# Side-chain swaps in a nanobody against a DUF3572 protein

The target was a DUF3572 family protein from Hyphomicrobiales.

Target sequence: MPIKERPAERARADDIALQALTFLAGDAERIAGFLEATGLDPSGLRDAVKRADFGAGVLAYLLSDEPLLLVFCAHASVEPATVSRAHDLLSPPVDPDSVVRRAH

Starting nanobody, numbered sequentially along the chain: QVQLQESGGGLVQAGGSLRLSCAASGTLIGLLDMGWYRQAPGKQREWVAGIRSSGSTYYADFVKGRFTISRDNAKNTVFLQMNSLKPEDTAVYYCNRLITGEFTFAGPWGKGTQVTVSS

This is the structural model for those sequences.
């Protein structure tokens, strides 16, 4: 296990997620699209940003919309695969019990 | 916006095999964590298998060993190879994002693909 890179990889993933949120929030149409897709209103967004899995959610949103993802990637000087890896690092562990309950 | 289309279902006898496909458009499937789900008549939808963008695979206990999830990035498609099928596997099968937390962007459920296993 290459342990020496795990904390640095997580920190970069957190930074990418923060950049992604800033990118979305900096444009009225972008943030409106995100709120619509999540079902959040502004007060719900304020609560959501406090959750541990929120960063993964921001990246998941971008990854589902390739044109928007590519604009973000150009702004942040990252590749789509880097965003996908960041999302993977920030995602909750796969828990079969949790996945089963949430599928409903 | 990603769009997913299930196919490959059908009628098979117990012990038979089927290969389900989930074709994606609007994004590259290799960037996503994907899952297969199923819903039998009168039952709640349940998770079957998942594949993360890294390639790591996960299975519900009831299907482990009989089903294999895989991905072909060139075809932008996720597969579920189903072997040793049993009548209790009869269900509509759906693909979607692998749901692991509150902020998973699962899109609307598609029509699914019917799998019917006769004894």
């Amino acid at each position: 296990m290459p342990i020496k890179e795990r904390p640095a990889e997580r920190a970069r993933a957190d930074d990418i997620a923060l950049q992604a949120l800033t990118f979305l929030a900096g444009d009225a149409e972008r943030i409106a699209g995100f709120l619509e897709a999540t079902g959040l209103d502004p007060s719900g967004l304020r609560d959501a940003v406090k959750r541990a899995d929120f960063g993964a959610g921001v990246l998941a949103y971008l990854l589902s919309d390739e044109p928007l993802l590519l604009v973000f990637c150009a702004h942040a000087s990252v590749e789509p695969a880097t965003v996908s890896r960041a999302h993977d690092l920030l995602s909750p562990p796969v828990d079969p019990d949790s996945v089963v309950r949430r599928a409903h | 916006q990603v769009q997913l289309q299930e196919s490959g279902g059908g009628l098979v006898q117990a012990g038979g095999s089927l290969r389900l496909s989930c074709a994606a458009s609007g994004t590259l499937i290799g960037l996503l964590d994907m899952g297969w789900y199923r819903q039998a008549p009168g039952k709640q939808r349940e998770w079957v298998a998942g594949i993360r963008s890294s390639g790591s695979t996960y299975y519900a206990d009831f299907v482990k060993g009989r089903f294999t999830i895989s991905r072909d990035n060139a075809k932008n498609t996720v597969f579920l190879q189903m072997n040793s099928l049993k009548p209790e596997d009869t269900a509509v099968y759906y693909c979607n994002r692998l749901i692991t937390g509150e902020f998973t962007f699962a899109g609307p459920w598609g029509k699914g693909t019917q799998v019917t296993v006769s004894s």

All structures and binding effects here are computed predictions, not measurements, and may be mistaken.

## 1. Positions 100 and 101

In the binder's CDR3 loop, swapping threonine 100 to phenylalanine and glycine 101 to aspartate was predicted to be very damaging. Both original residues lay close to target Pro92 and Arg102, perhaps leaving little room for larger side chains, but the mutant could not be placed reliably. The starting design remained the parent, the best design so far.

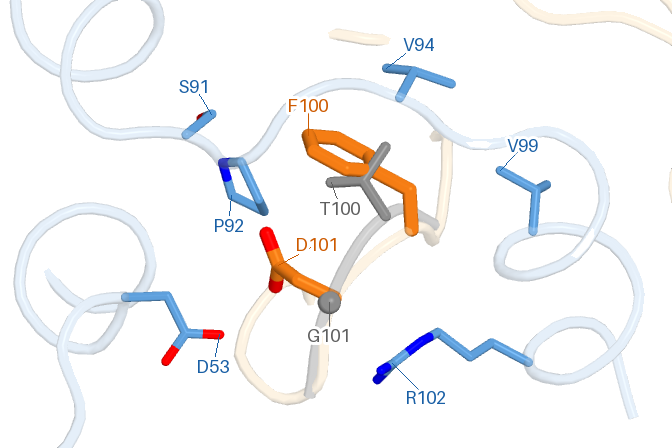
Threonine 100 to phenylalanine and glycine 101 to aspartate (old side chains gray, new orange), with target Asp53, Pro92 and Arg102 in blue. Here and below, any dashes link polar atoms that lie close in one sampled model; the discussion ignores those that don't recur across predictions.

## 2. Position 30

Changing glycine 30 to serine in CDR1 raised predicted affinity, and this mutant became the parent. Either residue only grazed target Ser84, so the contacts did not explain the gain.

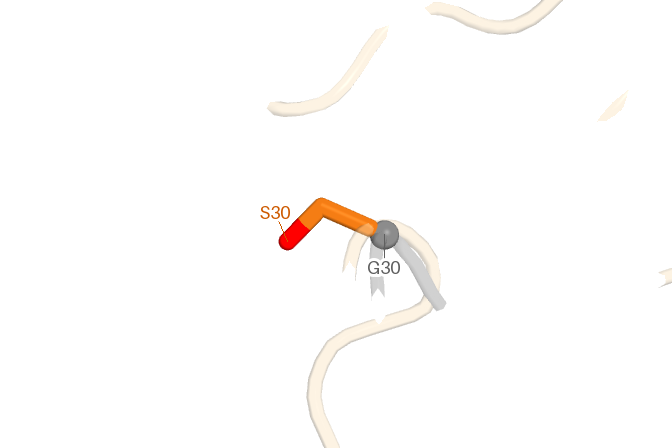
Glycine 30 to serine, with no target residue near enough to draw.

## 3. Position 53

With serine 53 swapped to asparagine in CDR2, predicted affinity fell sharply, and the parent stayed. Serine had hydrogen-bonded to target Ser84 and Asp88, whereas asparagine bonded only to Ser84, through that residue's side chain and backbone. The longer amide may have fitted this helix less well than a compact hydroxyl.

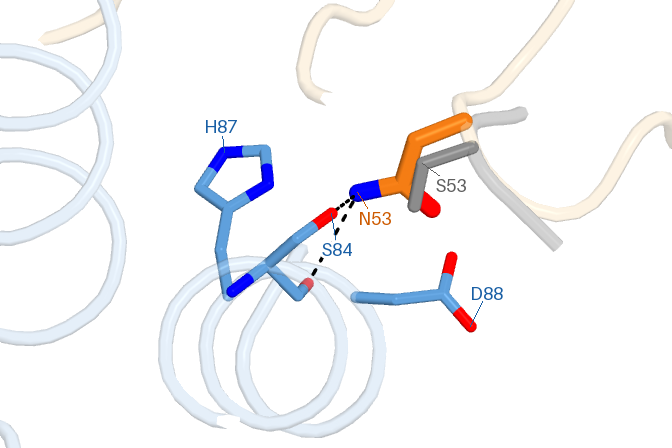
Serine 53 to asparagine, with target Ser84, His87 and Asp88.

## 4. Positions 32 and 99

Leucine 32 to asparagine in CDR1 and isoleucine 99 to proline in CDR3 were together predicted to be advantageous, and both were carried forward. Asn32 kept leucine's contact with target Leu63 and added a hydrogen bond to its backbone, which a hydrocarbon side chain cannot do. Pro99 rested against target Val99, where isoleucine had met Arg102.

Elsewhere, binder Asp33 no longer sat near the like charge of target Asp88, although binder Val2 and Arg52 lost hydrogen bonds. Neither swap could be credited alone.

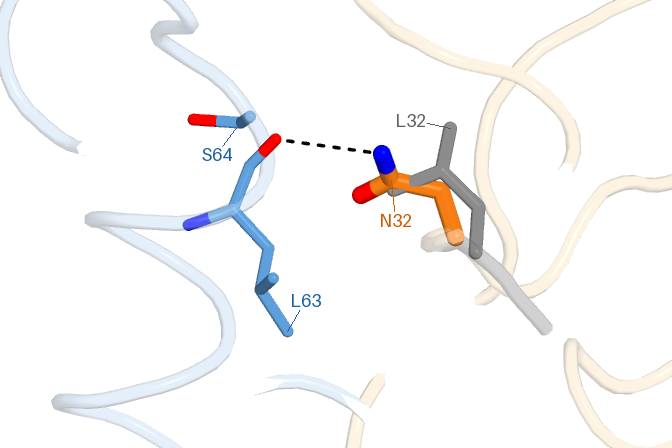
Leucine 32 to asparagine, with target Leu63 and Ser64.

## 5. Positions 53 and 99

The mutant combining serine 53 to threonine and proline 99 to alanine was far inferior by the score and was dropped. Despite keeping a hydroxyl, Thr53 lost the hydrogen bond to target Ser84, possibly because its branch changed the geometry. Ala99 contacted target Arg102 in place of Val99, and binder Thr100 lost its hold on target Ala56 and His87.

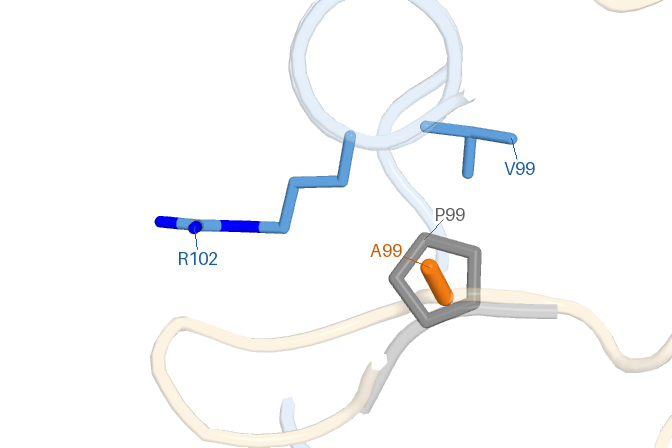
Proline 99 to alanine, with target Val99 and Arg102.

## 6. Positions 31 and 103

After swaps of leucine 31 to phenylalanine in CDR1 and phenylalanine 103 to methionine in CDR3, the nanobody was predicted to bind more weakly, so neither was kept. Phe31 preserved leucine's contacts and added target Ala81. Met103 still met target Phe54 and Gly57 but gave up Thr38 and Asp53, suggesting that a flexible chain covered this patch less fully than a ring.

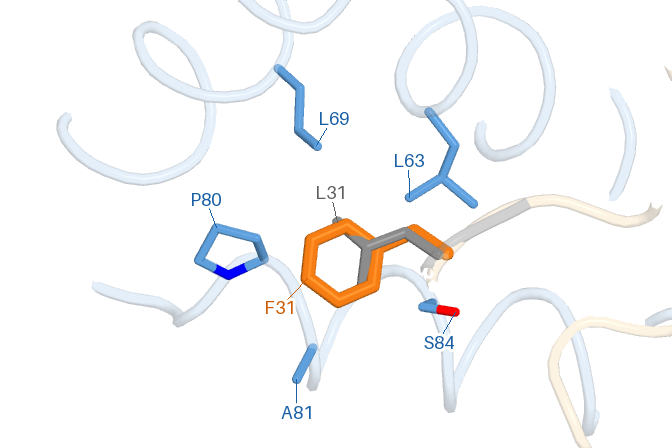
Leucine 31 to phenylalanine, with target Pro80, Ala81 and Ser84.

## 7. Positions 53 and 58

Two CDR2 swaps, serine 53 to glycine and tyrosine 58 to tryptophan, lowered predicted affinity greatly and were discarded. Lacking a side chain, Gly53 lost the hydrogen bond to target Ser84, while Trp58 lay against target Val94 as tyrosine had. A new bond from binder Ser54 to target Asp88 apparently did not compensate.

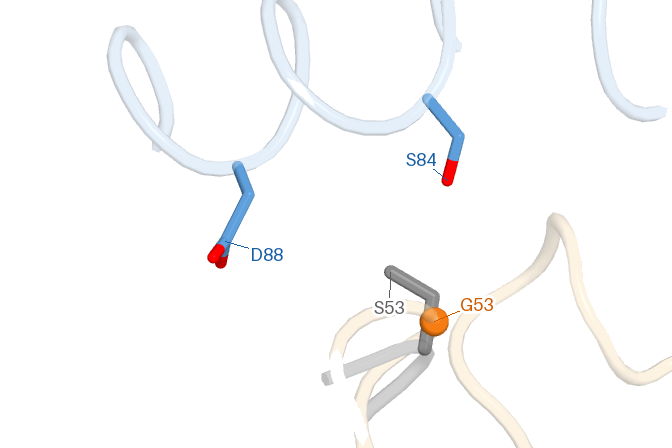
Serine 53 to glycine, with target Ser84 and Asp88.

## 8. Positions 102 and 105

Glutamate 102 to lysine with phenylalanine 105 to proline, both in CDR3, was predicted to be severely damaging, leaving the parent in place. Lys102 brought a positive charge close to the positive Arg51 of the target. Phe105 had spanned target Phe34, Ala37, Thr38, Gly57, Ala60 and Tyr61, but proline reached only Ala37. Repulsion and lost hydrophobic packing probably both contributed.

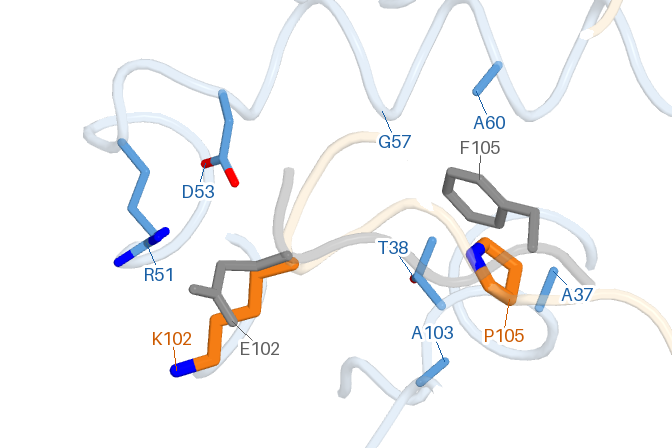
Phenylalanine 105 to proline and glutamate 102 to lysine, with target Ala37, Thr38, Arg51 and Ala60.

## 9. Positions 33 and 101

Swapping aspartate 33 to glutamate in CDR1 and glycine 101 to valine gave a mutant far inferior by the score, which was not retained. Glu33 made no lasting target contact. Val101 pressed against target Asp53, while binder Glu102 and Phe103 lost their contacts with that residue. Bulk at position 101 may have displaced its neighbors in the loop.

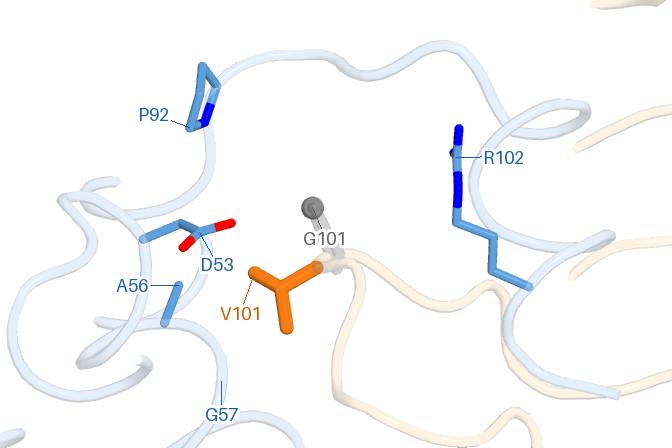
Glycine 101 to valine, with target Asp53, Ala56 and Pro92.

## 10. Positions 31 and 58

Predicted affinity fell steeply with leucine 31 to proline and tyrosine 58 to phenylalanine, and the parent stood. Leu31 had touched target Pro80 and hydrogen-bonded through its backbone to target Ser84; Tyr58 had covered target Val94. Proline restricts the backbone and could have distorted CDR1, but the modelled complex was too uncertain to show this.

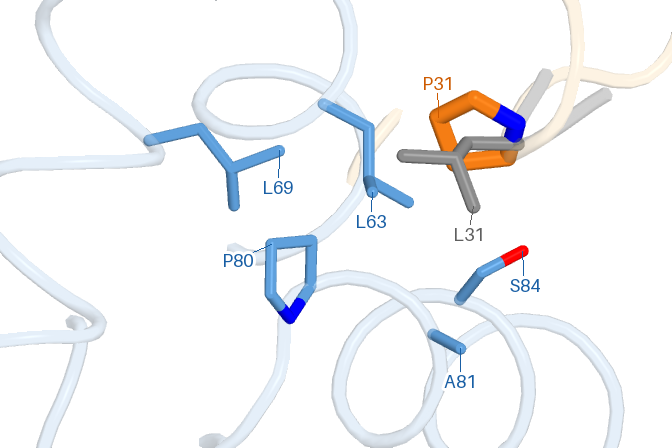
Leucine 31 to proline, overlaid on the parent's pose, with target Leu63, Pro80 and Ser84.

## 11. Positions 102 and 107

The CDR3 mutant carrying glutamate 102 to isoleucine and glycine 107 to alanine was predicted to bind more tightly and became the parent. Like glutamate, Ile102 leaned on target Arg51 and bonded through its backbone to target Asp53, so neither contact required a negative charge. Position 107 had no stable target contact before or after. The contacts left the improvement unexplained.

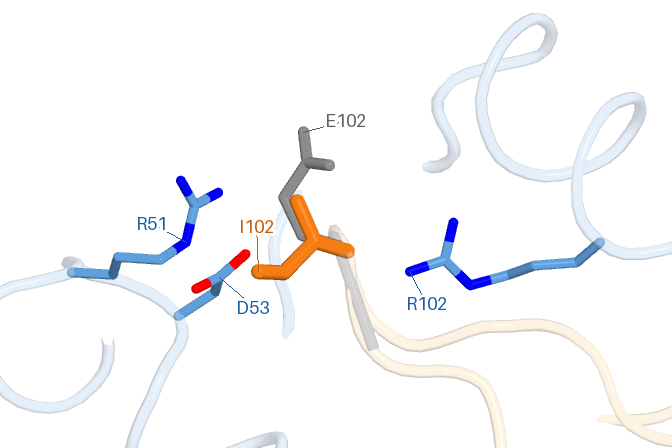
Glutamate 102 to isoleucine, with target Arg51, Asp53 and Arg102.

## 12. Position 28

Leucine 28 to asparagine in CDR1 was predicted to be tolerated, with essentially no change, and was not adopted. Both side chains merely brushed target Glu66, consistent with a peripheral position where polarity mattered little.

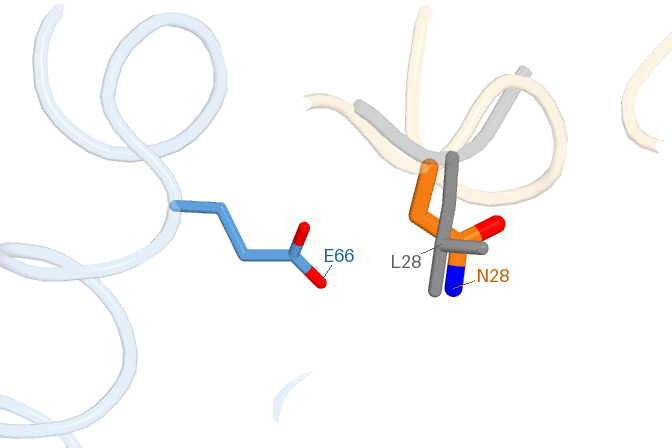
Leucine 28 to asparagine, with target Glu66.

## 13. Positions 27 and 31

With threonine 27 to methionine and leucine 31 to glutamine, both in CDR1, the mutant was predicted to bind much more weakly and was set aside. Met27 lost threonine's faint contacts with target Leu63 and Glu66. Gln31 no longer reached target Ala81, and it bonded to target Ser84 through its side chain instead of its backbone. A polar amide may have suited this largely nonpolar spot poorly.

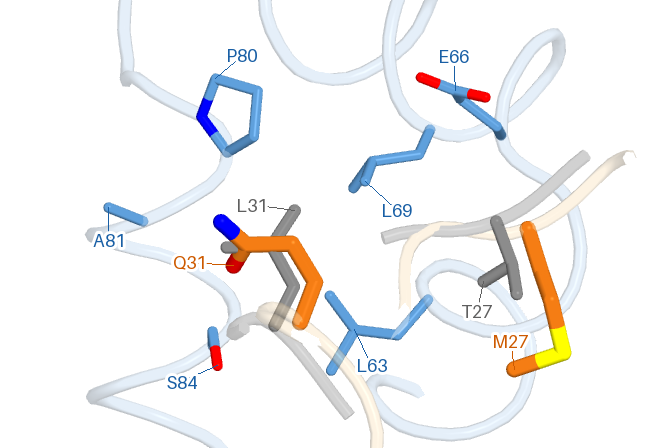
Leucine 31 to glutamine and threonine 27 to methionine, with target Glu66, Pro80, Ala81 and Ser84.

## 14. Position 99

Proline 99 to alanine, now on its own, was predicted to be highly damaging, so proline stayed. In this parent Pro99 sat against target Arg102, whereas alanine had no persistent partner. Proline's ring may have both supplied contact and held CDR3 in shape, which could also account for part of the loss in mutant 5.

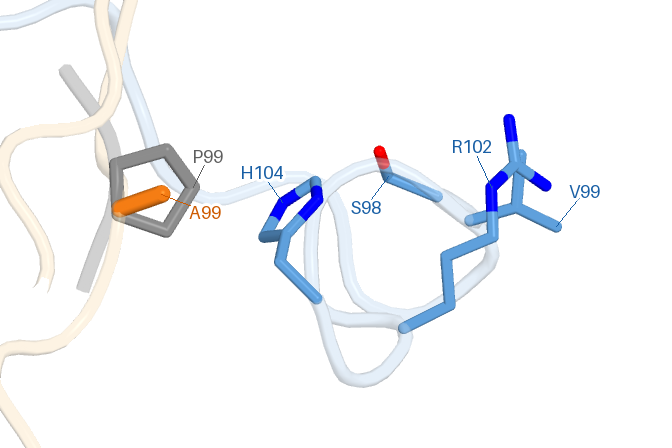
Proline 99 to alanine, with target Ser98, Val99 and Arg102.

## 15. Position 104

Swapping threonine 104 to glutamine in CDR3 left predicted affinity about level, and the parent was retained. Both residues lay against target Arg102, a contact that seemed to accept polar side chains of different lengths.

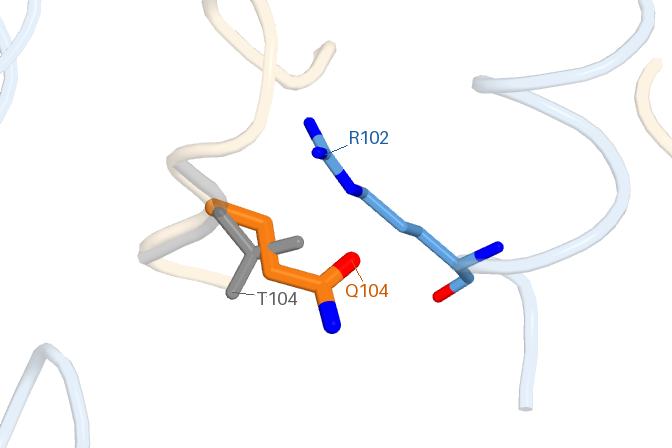
Threonine 104 to glutamine, with target Arg102.

## 16. Positions 30 and 100

Serine 30 to proline with threonine 100 to serine was far inferior by the score, and neither swap survived. Ser100 lost threonine's packing against target Ala56 and its hydrogen bond to target His87. Pro30 met target Ser64, the binder shifted, and its Leu31 lost contact with target Pro80 and Ala81. Either the missing methyl group or a stiffer CDR1 could have been responsible.

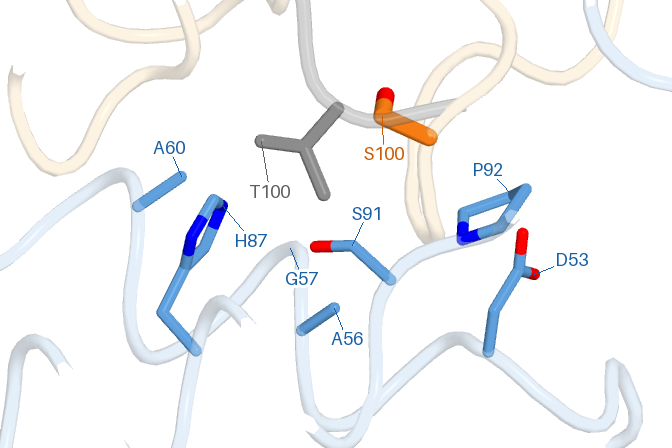
Threonine 100 to serine, with target Asp53, Ala56, His87 and Pro92.

## 17. Positions 53 and 102

Pairing serine 53 to asparagine with isoleucine 102 to glycine caused a large fall in predicted affinity, and the parent was kept. Gly102 lost the packing against target Arg51 and the backbone bond to target Asp53. Asn53 added contacts with target Ser84, yet this swap alone had been predicted to be very damaging in mutant 3, so glycine's share was unclear.

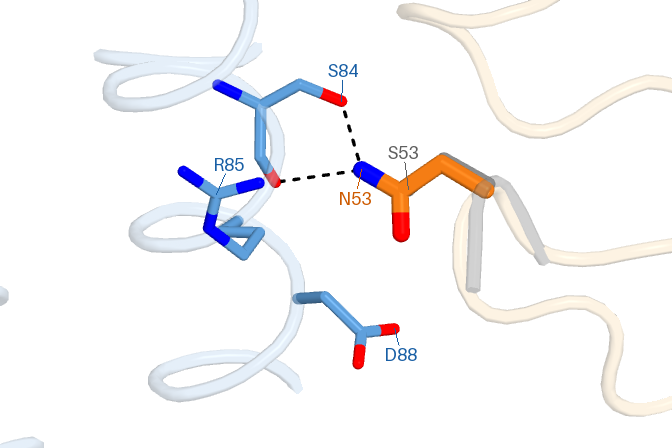
Serine 53 to asparagine, with target Ser84, Arg85 and Asp88.

## What this target wants from a binder

The best design was mutant 11, far superior to the start by the score and confidently modelled. It carried glycine 30 to serine, leucine 32 to asparagine, isoleucine 99 to proline, glutamate 102 to isoleucine and glycine 107 to alanine.

Final sequence: QVQLQESGGGLVQAGGSLRLSCAASGTLISLNDMGWYRQAPGKQREWVAGIRSSGSTYYADFVKGRFTISRDNAKNTVFLQMNSLKPEDTAVYYCNRLPTGIFTFAAPWGKGTQVTVSS

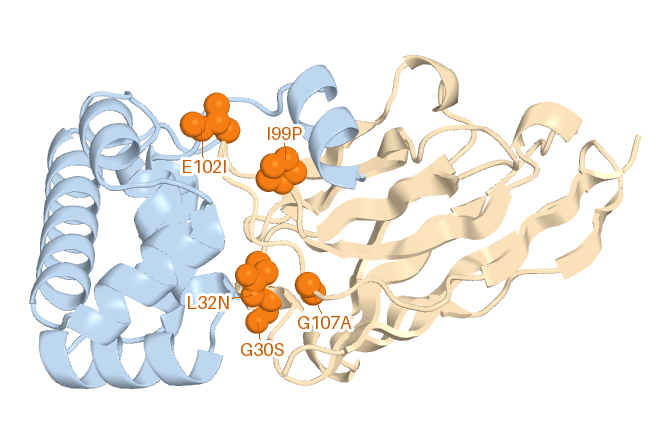
The final complex, with the target pale blue, the binder pale orange and side chains that differ from the start as orange spheres.

The predictions favored aromatic rings at binder positions 103 and 105, against the target helices bearing Thr38 and Ala60, and leucine at 31, against target Pro80 and Ala81. They favored small hydroxyl side chains for hydrogen bonding: serine at 53 for target Ser84 and threonine at 100 for target His87. Binder Asn32, Pro99 and Ile102 added packing, and the unchanged Arg52 formed a salt bridge with target Asp88. Single swaps supported binder Ser30, Ser53 and Pro99; the other preferences came from paired swaps and were less certain.

Binder positions 28 and 104 each tolerated a polar replacement. The predictions argued against replacing Ser53 or shrinking Pro99 and, more tentatively, against bulk at 101, positive charge at 102, and proline at 30, 31 or 105.